The target was a DUF1353 domain-containing protein from Brevundimonas: MSRFTDATWRETGETRAGRPIVCLTSPLSYDVGFLGSGWAITAPEGFCTDLASIPRLILRTEWGQRLAGQIARSAVVHDRMRTDRRWPKLLGDYVFLEAMGVDGVSRVSRAVAFVAVLLNFNRD

The starting binder was a nanobody, numbered sequentially along its chain: QLQLVESGGGLVQAGGSLRLSCTASGSGDLMGWFRQGPGKEREFVAVIFISSGSTYYVDSVKGRFTISRDNAKNTLYLQMNSLKSEDTAVYYCAAMPILYEPPFYWGKGTRVTVSS

Predicted starting complex, target first:
């Protein structure tokens, strides 16, 4: 059983800062640490995001665009944590790193994406 | 594997103080405290980033709780002052090493009960 719930989303056709805006059509939840840990990050149905957690460098290449699809669920979790101000930025960055691993993202790819969000303490 | 053992919980009257301790078998990039009240999700309380010493708190405990660490003893502390009944929970120590998978480790928890 996955630490992610199954979730669906739609593309809105709109963009923000060159990033497509997507909205969840069902909730996305992620259990931090292990399945049933008692700490779950939930992005509710209707949550909309430009997936700003996906680094711009990755989006500039065809390889990076394919990788963006692999990290999309983890990026939603990260964006939810950044917009829900109950948590500091760095805690969200560490959850993002763990979540990418759960989705089978390679160690090199996870490291690239993690360093990118870690260094992005100023929004574009 | 990183092991975390909490201690210092107990029963205290509202307005009182407690100091929680967490002994770790190793170091992480950050260490923190979470809590889980009856029937609730685990919630963030405080975190300290080990290399910088920077600390962050959930708004409901700012000014009342202080997180600190003794690097020589590998021990994390949470000083809890001006306790309120809503602070009643099991308090968990957490450590988040960048190089481990999974990166989040939890202690067994220590119970804090604040009576009115």
């Amino acid at each position: 059983m996955s630490r992610f719930t199954d979730a669906t989303w739609r593309e809105t056709g709109e963009t923000r800062a060159g990033r497509p805006i997507v909205c969840l059509t069902s909730p996305l939840s992620y259990d931090v640490g292990f399945l049933g840990s008692g700490w779950a990050i939930t992005a509710p149905e209707g949550f909309c995001t430009d997936l700003a957690s996906i680094p711009r460098l990755i989006l500039r290449t065809e390889w990076g665009q394919r990788l963006a699809g692999q990290i999309a669920r983890s990026a939603v979790v990260h964006d939810r944590m950044r917009t829900d101000r109950r948590w500091p930025k760095l805690l969200g960055d560490y959850v993002f790193l763990e979540a990418m691993g759960v989705d089978g993202v390679s160690r090199v790819s996870r490291a690239v994406a993690f360093v990118a969000v870690l260094l992005n303490f100023n929004r574009d | 594997q990183l092991q975390l053992v909490e201690s210092g919980g107990g029963l205290v009257q509202a307005g009182g103080s407690l100091r929680l301790s967490c002994t770790a078998s190793g170091s992480g990039d950050l260490m923190g405290w979470f809590r889980q009240g009856p029937g609730k999700e685990r919630e963030f309380v405080a975190v300290i980033f080990i290399s910088s010493g920077s600390t962050y708190y959930v708004d409901s405990v700012k000014g009342r709780f202080t997180i600190s660490r003794d690097n020589a003893k590998n021990t994390l502390y949470l000083q809890m002052n001006s306790l309120k009944s809503e602070d009643t929970a099991v308090y968990y120590c957490a450590a988040m090493p960048i190089l481990y998978e999974p990166p989040f480790y939890w202690g067994k928890g220590t119970r804090v009960t604040v009576s009115s």

All structures and changes in binding came from prediction, not measurement.

The first mutant combined F49M+F104W. Binder Phe49 had rested on target Leu90, and binder Phe104 among target Val32, Leu91, Tyr94, Val95 and Glu98. Predicted binding was essentially unchanged, and the starting design remained the current lead. Met49 kept the Leu90 contact, while Trp104 lost Tyr94 but formed a backbone hydrogen bond to Glu98. The site apparently had room for a larger ring.

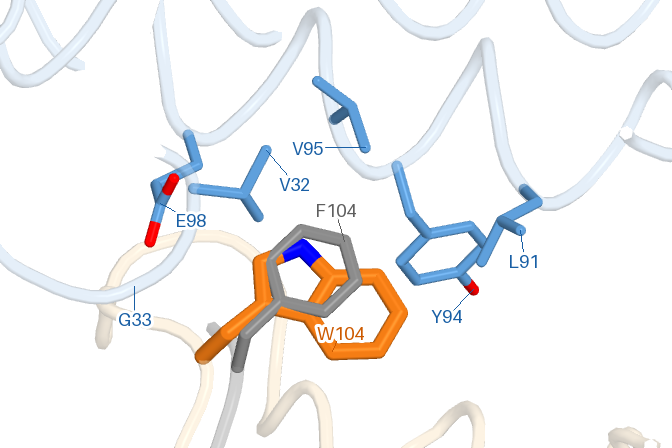
F104W among target Val32, Leu91, Tyr94, Val95 and Glu98, with the old side chain gray, the new one orange and target residues blue. These views use one predicted model apiece and draw its polar contacts as dashes; the discussion ignores those that don't recur across predictions.

Y56V+F104V replaced the same phenylalanine along with binder Tyr56, which had lain against Pro88 in a target loop. This mutant was predicted to bind far worse. It could not be placed reliably on the target, perhaps because valines were too short to cover either ring's surface.

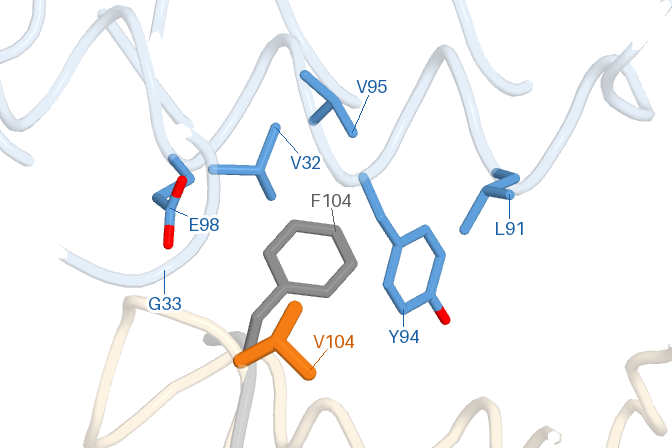
F104V overlaid on the current lead's pose, near target Val32, Leu91, Tyr94 and Val95.

M96I altered a binder methionine that touched Tyr94 on a target helix. The mutation was predicted to be tolerated, without gain, and was not kept. Isoleucine met the same tyrosine, suggesting that either hydrophobic shape could serve.

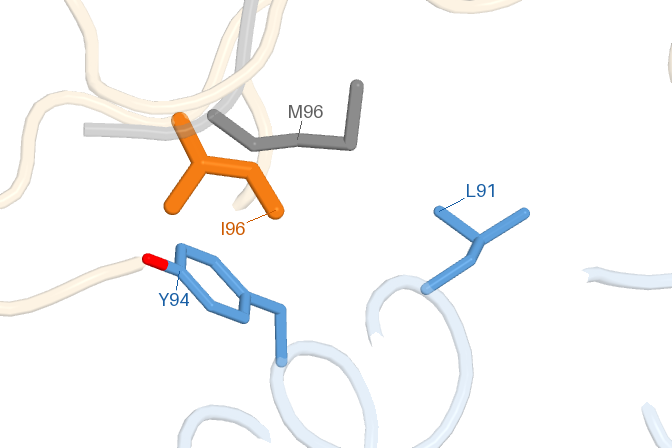
M96I beside target Leu91 and Tyr94.

In Y56S+F104N, small polar residues replaced the binder rings that contacted target Pro88 and the patch around Leu91 and Val95. Predicted binding was greatly reduced. No dependable complex emerged; serine and asparagine probably offered too little nonpolar surface for these largely hydrophobic sites.

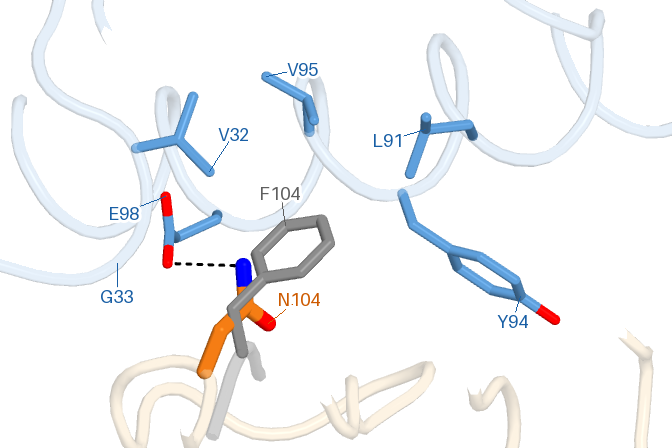
F104N with target Val32, Leu91, Tyr94, Val95 and Glu98.

F49R put arginine in place of the binder phenylalanine lying on target Leu90. The mutant was a better predicted binder and became the current lead. Arg49 still lay on Leu90, which binder Leu30 now reached as well. Arginine can pack through its hydrocarbon stem while leaving its charged tip in water, which may have suited this position.

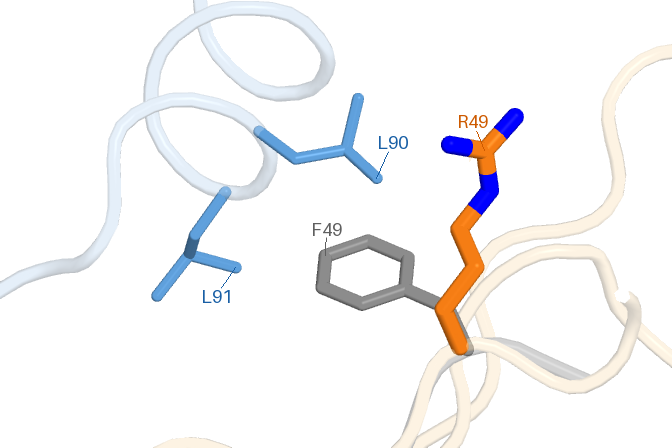
F49R next to target Leu90 and Leu91.

R49Y+M96V exchanged that arginine, the partner of target Leu90, and shortened the binder methionine on target Tyr94. The pair was predicted to impair binding. Both new residues kept those partners, so the contacts did not explain the decline. Loss of charge or the shorter reach of valine could have contributed.

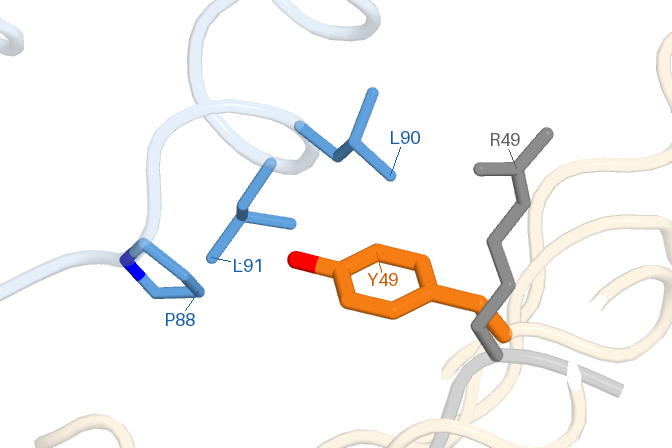
R49Y near target Pro88, Leu90 and Leu91.

I98L+F104V changed binder Ile98, which in the current lead touched target Tyr94, and binder Phe104, which bridged the target's Val32 loop and Tyr94 helix. The result was a poorer predicted binder. Leu98 only grazed Tyr94, and Val104 retained Val32 and Glu98 but lost Leu91, Tyr94 and Val95. Thinner packing against the helix was the likely cause.

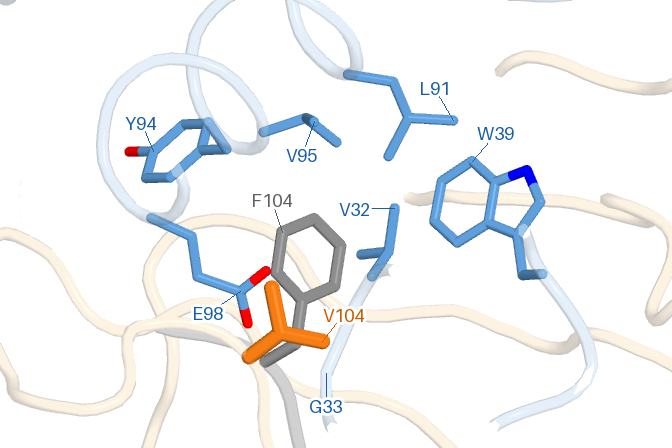
F104V amid target Val32, Trp39, Leu91, Tyr94, Val95 and Glu98.

R49G+F104L removed the binder side chain on target Leu90 and substituted leucine for the ring beside target Leu91 and Val95. The combination was predicted to be severely damaging. The binder's placement became uncertain. Glycine has no side chain to pack, and leucine lacks a flat aromatic face, so either mutation might have been responsible.

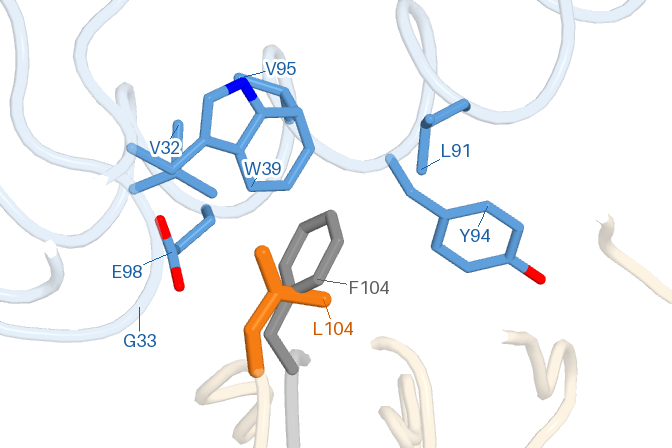
F104L facing target Val32, Trp39, Leu91, Tyr94 and Val95.

E101W+F104Y replaced binder Glu101, which formed a salt bridge with target Arg110, and added a hydroxyl to the ring contacting target Val32 and Val95. Predicted binding was sharply reduced, and no trustworthy arrangement of the chains was found. Burial of the hydroxyl, the bulk of tryptophan and the missing charge pair were all possible causes.

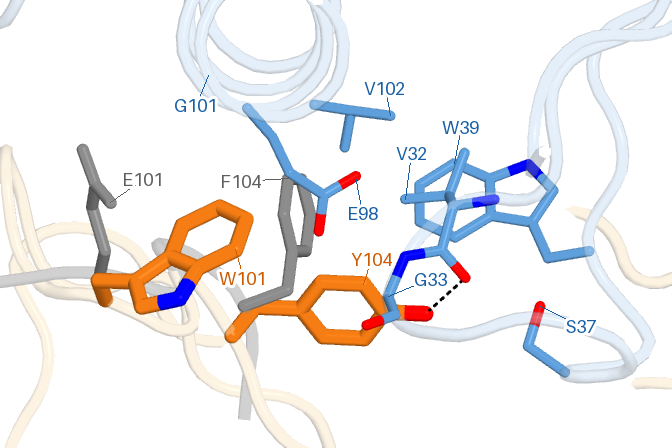
E101W+F104Y with target Val32, Gly33, Ser37, Trp39 and Glu98.

L30N made a single exchange at binder Leu30, which lay against target Leu90 and Tyr94. This mutant was predicted to bind much worse, and its position on the target was unresolved. Because asparagine is close to leucine in size but polar, the result pointed to a need for hydrophobic contact here.

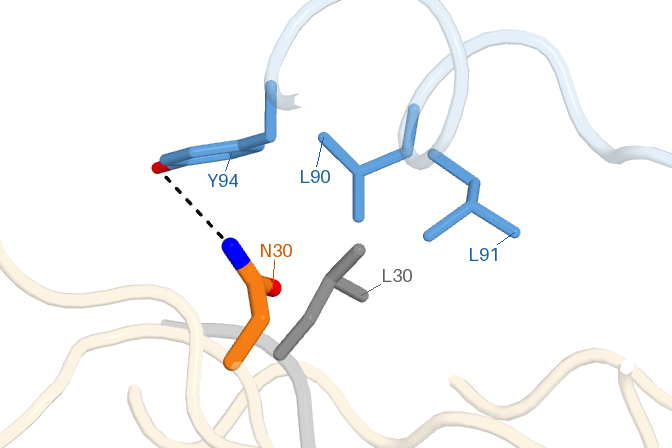
L30N alongside target Leu90, Leu91 and Tyr94.

D29E+Y56F lengthened binder Asp29, which packed against and hydrogen-bonded to target Tyr94, and removed the hydroxyl from the binder ring on target Pro88. Predicted binding was about the same, so the current lead stood. Glu29 lost the hydrogen bond and merely brushed Tyr94, whereas Phe56 touched target Trp87 as well as Pro88. A loss and a gain may have cancelled.

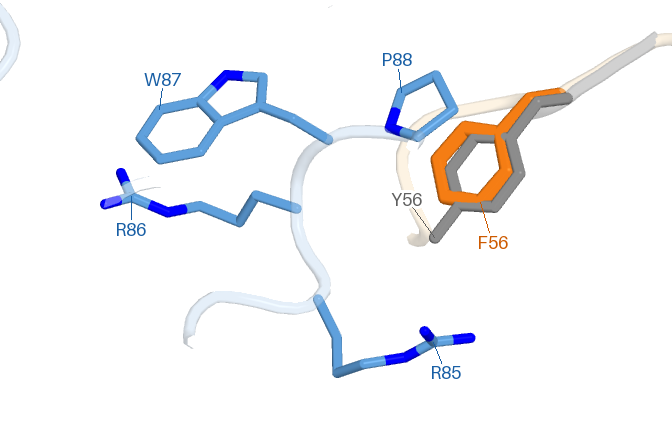
Y56F by target Arg85, Arg86, Trp87 and Pro88.

D29Y+I98M altered binder Asp29 and Ile98, both neighbors of target Tyr94. The mutant was a far poorer predicted binder. Tyr29 still touched Tyr94 but made no hydrogen bond, and Met98 found no lasting partner. A looser hold on that tyrosine was a plausible reason, although the mutations were not tested apart.

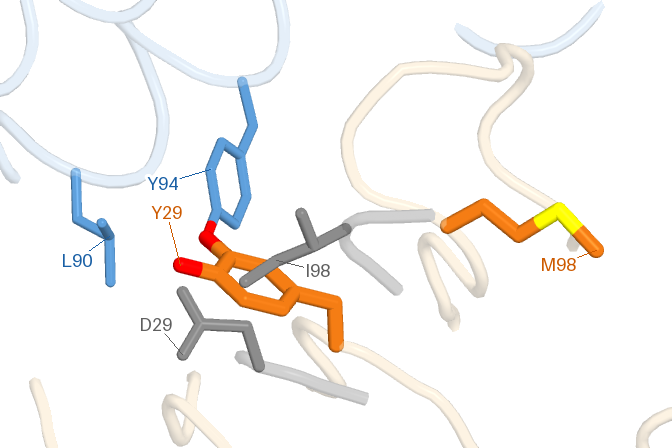
D29Y+I98M around target Leu90 and Tyr94.

I50W+I98F introduced rings at binder Ile50, which had no persistent target contact, and Ile98, which touched target Tyr94. Together they were predicted to improve binding, and both joined Arg49 in the current lead. Phe98 lay against target Phe114, while Trp50 gained no stable partner. The meeting of aromatic rings may have helped, but an indirect effect of Trp50 could not be excluded.

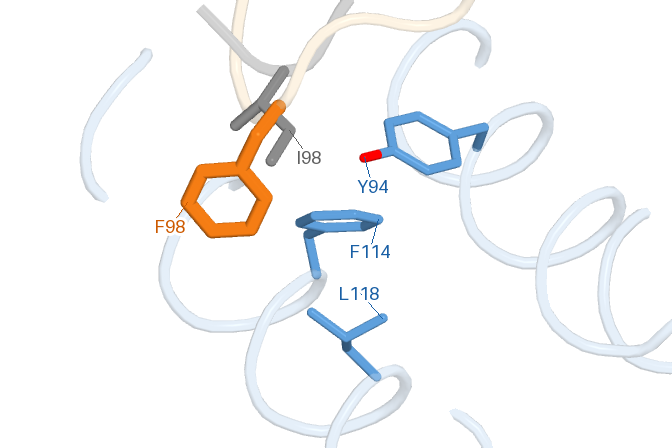
I98F with target Tyr94, Phe114 and Leu118.

D29F+Y56L replaced the binder aspartate bonded to target Tyr94, along with binder Tyr56, which by now touched target Trp87 and Pro88 and hydrogen-bonded to the Arg85 backbone. The pair was predicted to impair binding severely. The model gave no reliable binding geometry, possibly because neither new side chain could supply the former hydrogen bonds or match the former shapes.

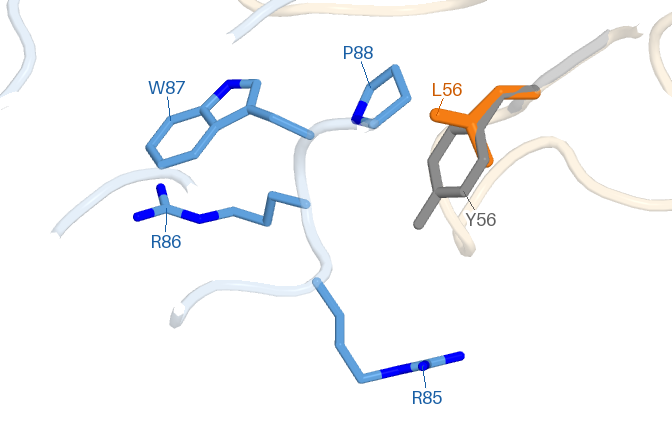
Y56L superimposed on the current lead's pose, beside target Arg85, Arg86, Trp87 and Pro88.

F98P+P103R changed the binder's third hypervariable loop, where Phe98 had contacted target Phe114 and Pro103 had contacted target Leu97 and Glu98. The combination was predicted to be advantageous, and this mutant became the current lead. Pro98 had no consistent partner, and Arg103 only skimmed target Gly33 and Glu98. The salt bridge to target Arg110 disappeared, as did a backbone hydrogen bond between binder Arg42 and target Gly38. However, binder Met96 gained target Leu97 and Glu98, and binder Pro102 also reached Leu97. The new residues' own contacts did not explain the gain; relocating a proline may have reshaped the loop to seat its other residues better.

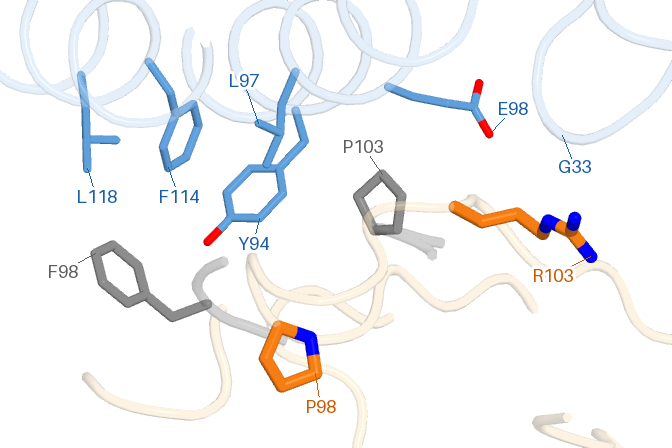
F98P+P103R near target Gly33, Tyr94, Leu97, Glu98 and Phe114.

E101D shortened binder Glu101, which no longer had a regular target partner. Predicted binding was effectively unchanged, and the mutation was not adopted. Asp101 likewise made no sustained contact, so the length of this acidic side chain probably mattered little.

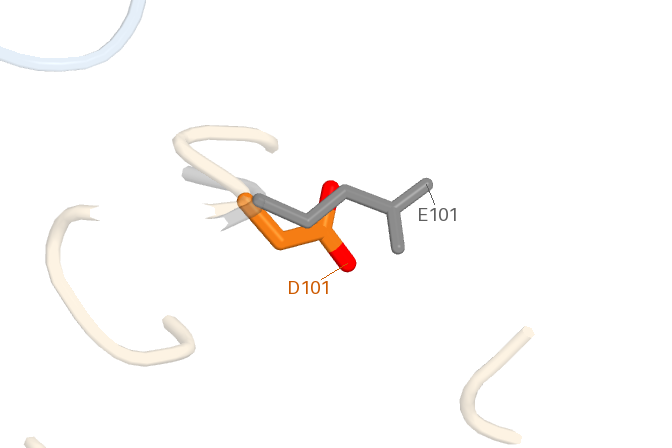
E101D, with no target residue close enough to be drawn.

The best design carried F49R+I50W+I98P+P103R and was predicted to bind far better than the start, with a confidently modelled interface: QLQLVESGGGLVQAGGSLRLSCTASGSGDLMGWFRQGPGKEREFVAVIRWSSGSTYYVDSVKGRFTISRDNAKNTLYLQMNSLKSEDTAVYYCAAMPPLYEPRFYWGKGTRVTVSS

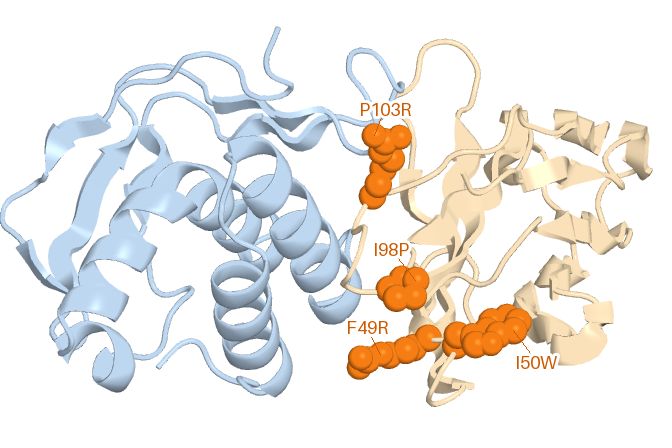
The final complex, with the target pale blue, the binder pale orange and side chains differing from the start as orange spheres.

The predictions favored a binder that covered the target's helical surface from Leu90 to Glu98 with mostly hydrophobic side chains, centered on Tyr94. On the binder, this meant nonpolar leucine at position 30, methionine or isoleucine at 96, and phenylalanine at 104, where tryptophan also appeared acceptable. Binder Asp29 and Arg49 added hydrogen bonds to Tyr94 in the final model, and arginine was the preferred residue among those tried at 49.

The target's loops were met largely by aromatic residues. Binder Phe34 and Trp106 lay on target Trp39, binder Phe44 lay on target Trp87 and Pro88, and binder Arg42 bonded to the backbone of target Ser37, although none of these was varied. At binder position 56, tyrosine or phenylalanine suited target Pro88. Binder Pro98 and Arg103 were favored as a pair, even at the cost of a salt bridge, while the contribution of Trp50 remained unresolved.

The clearest change to avoid was polar asparagine at binder position 30. The predictions also disfavored mutants with smaller residues or tyrosine at 104, nonaromatic residues at 56, or aromatic rings at 29, though each of these was seen only alongside another mutation.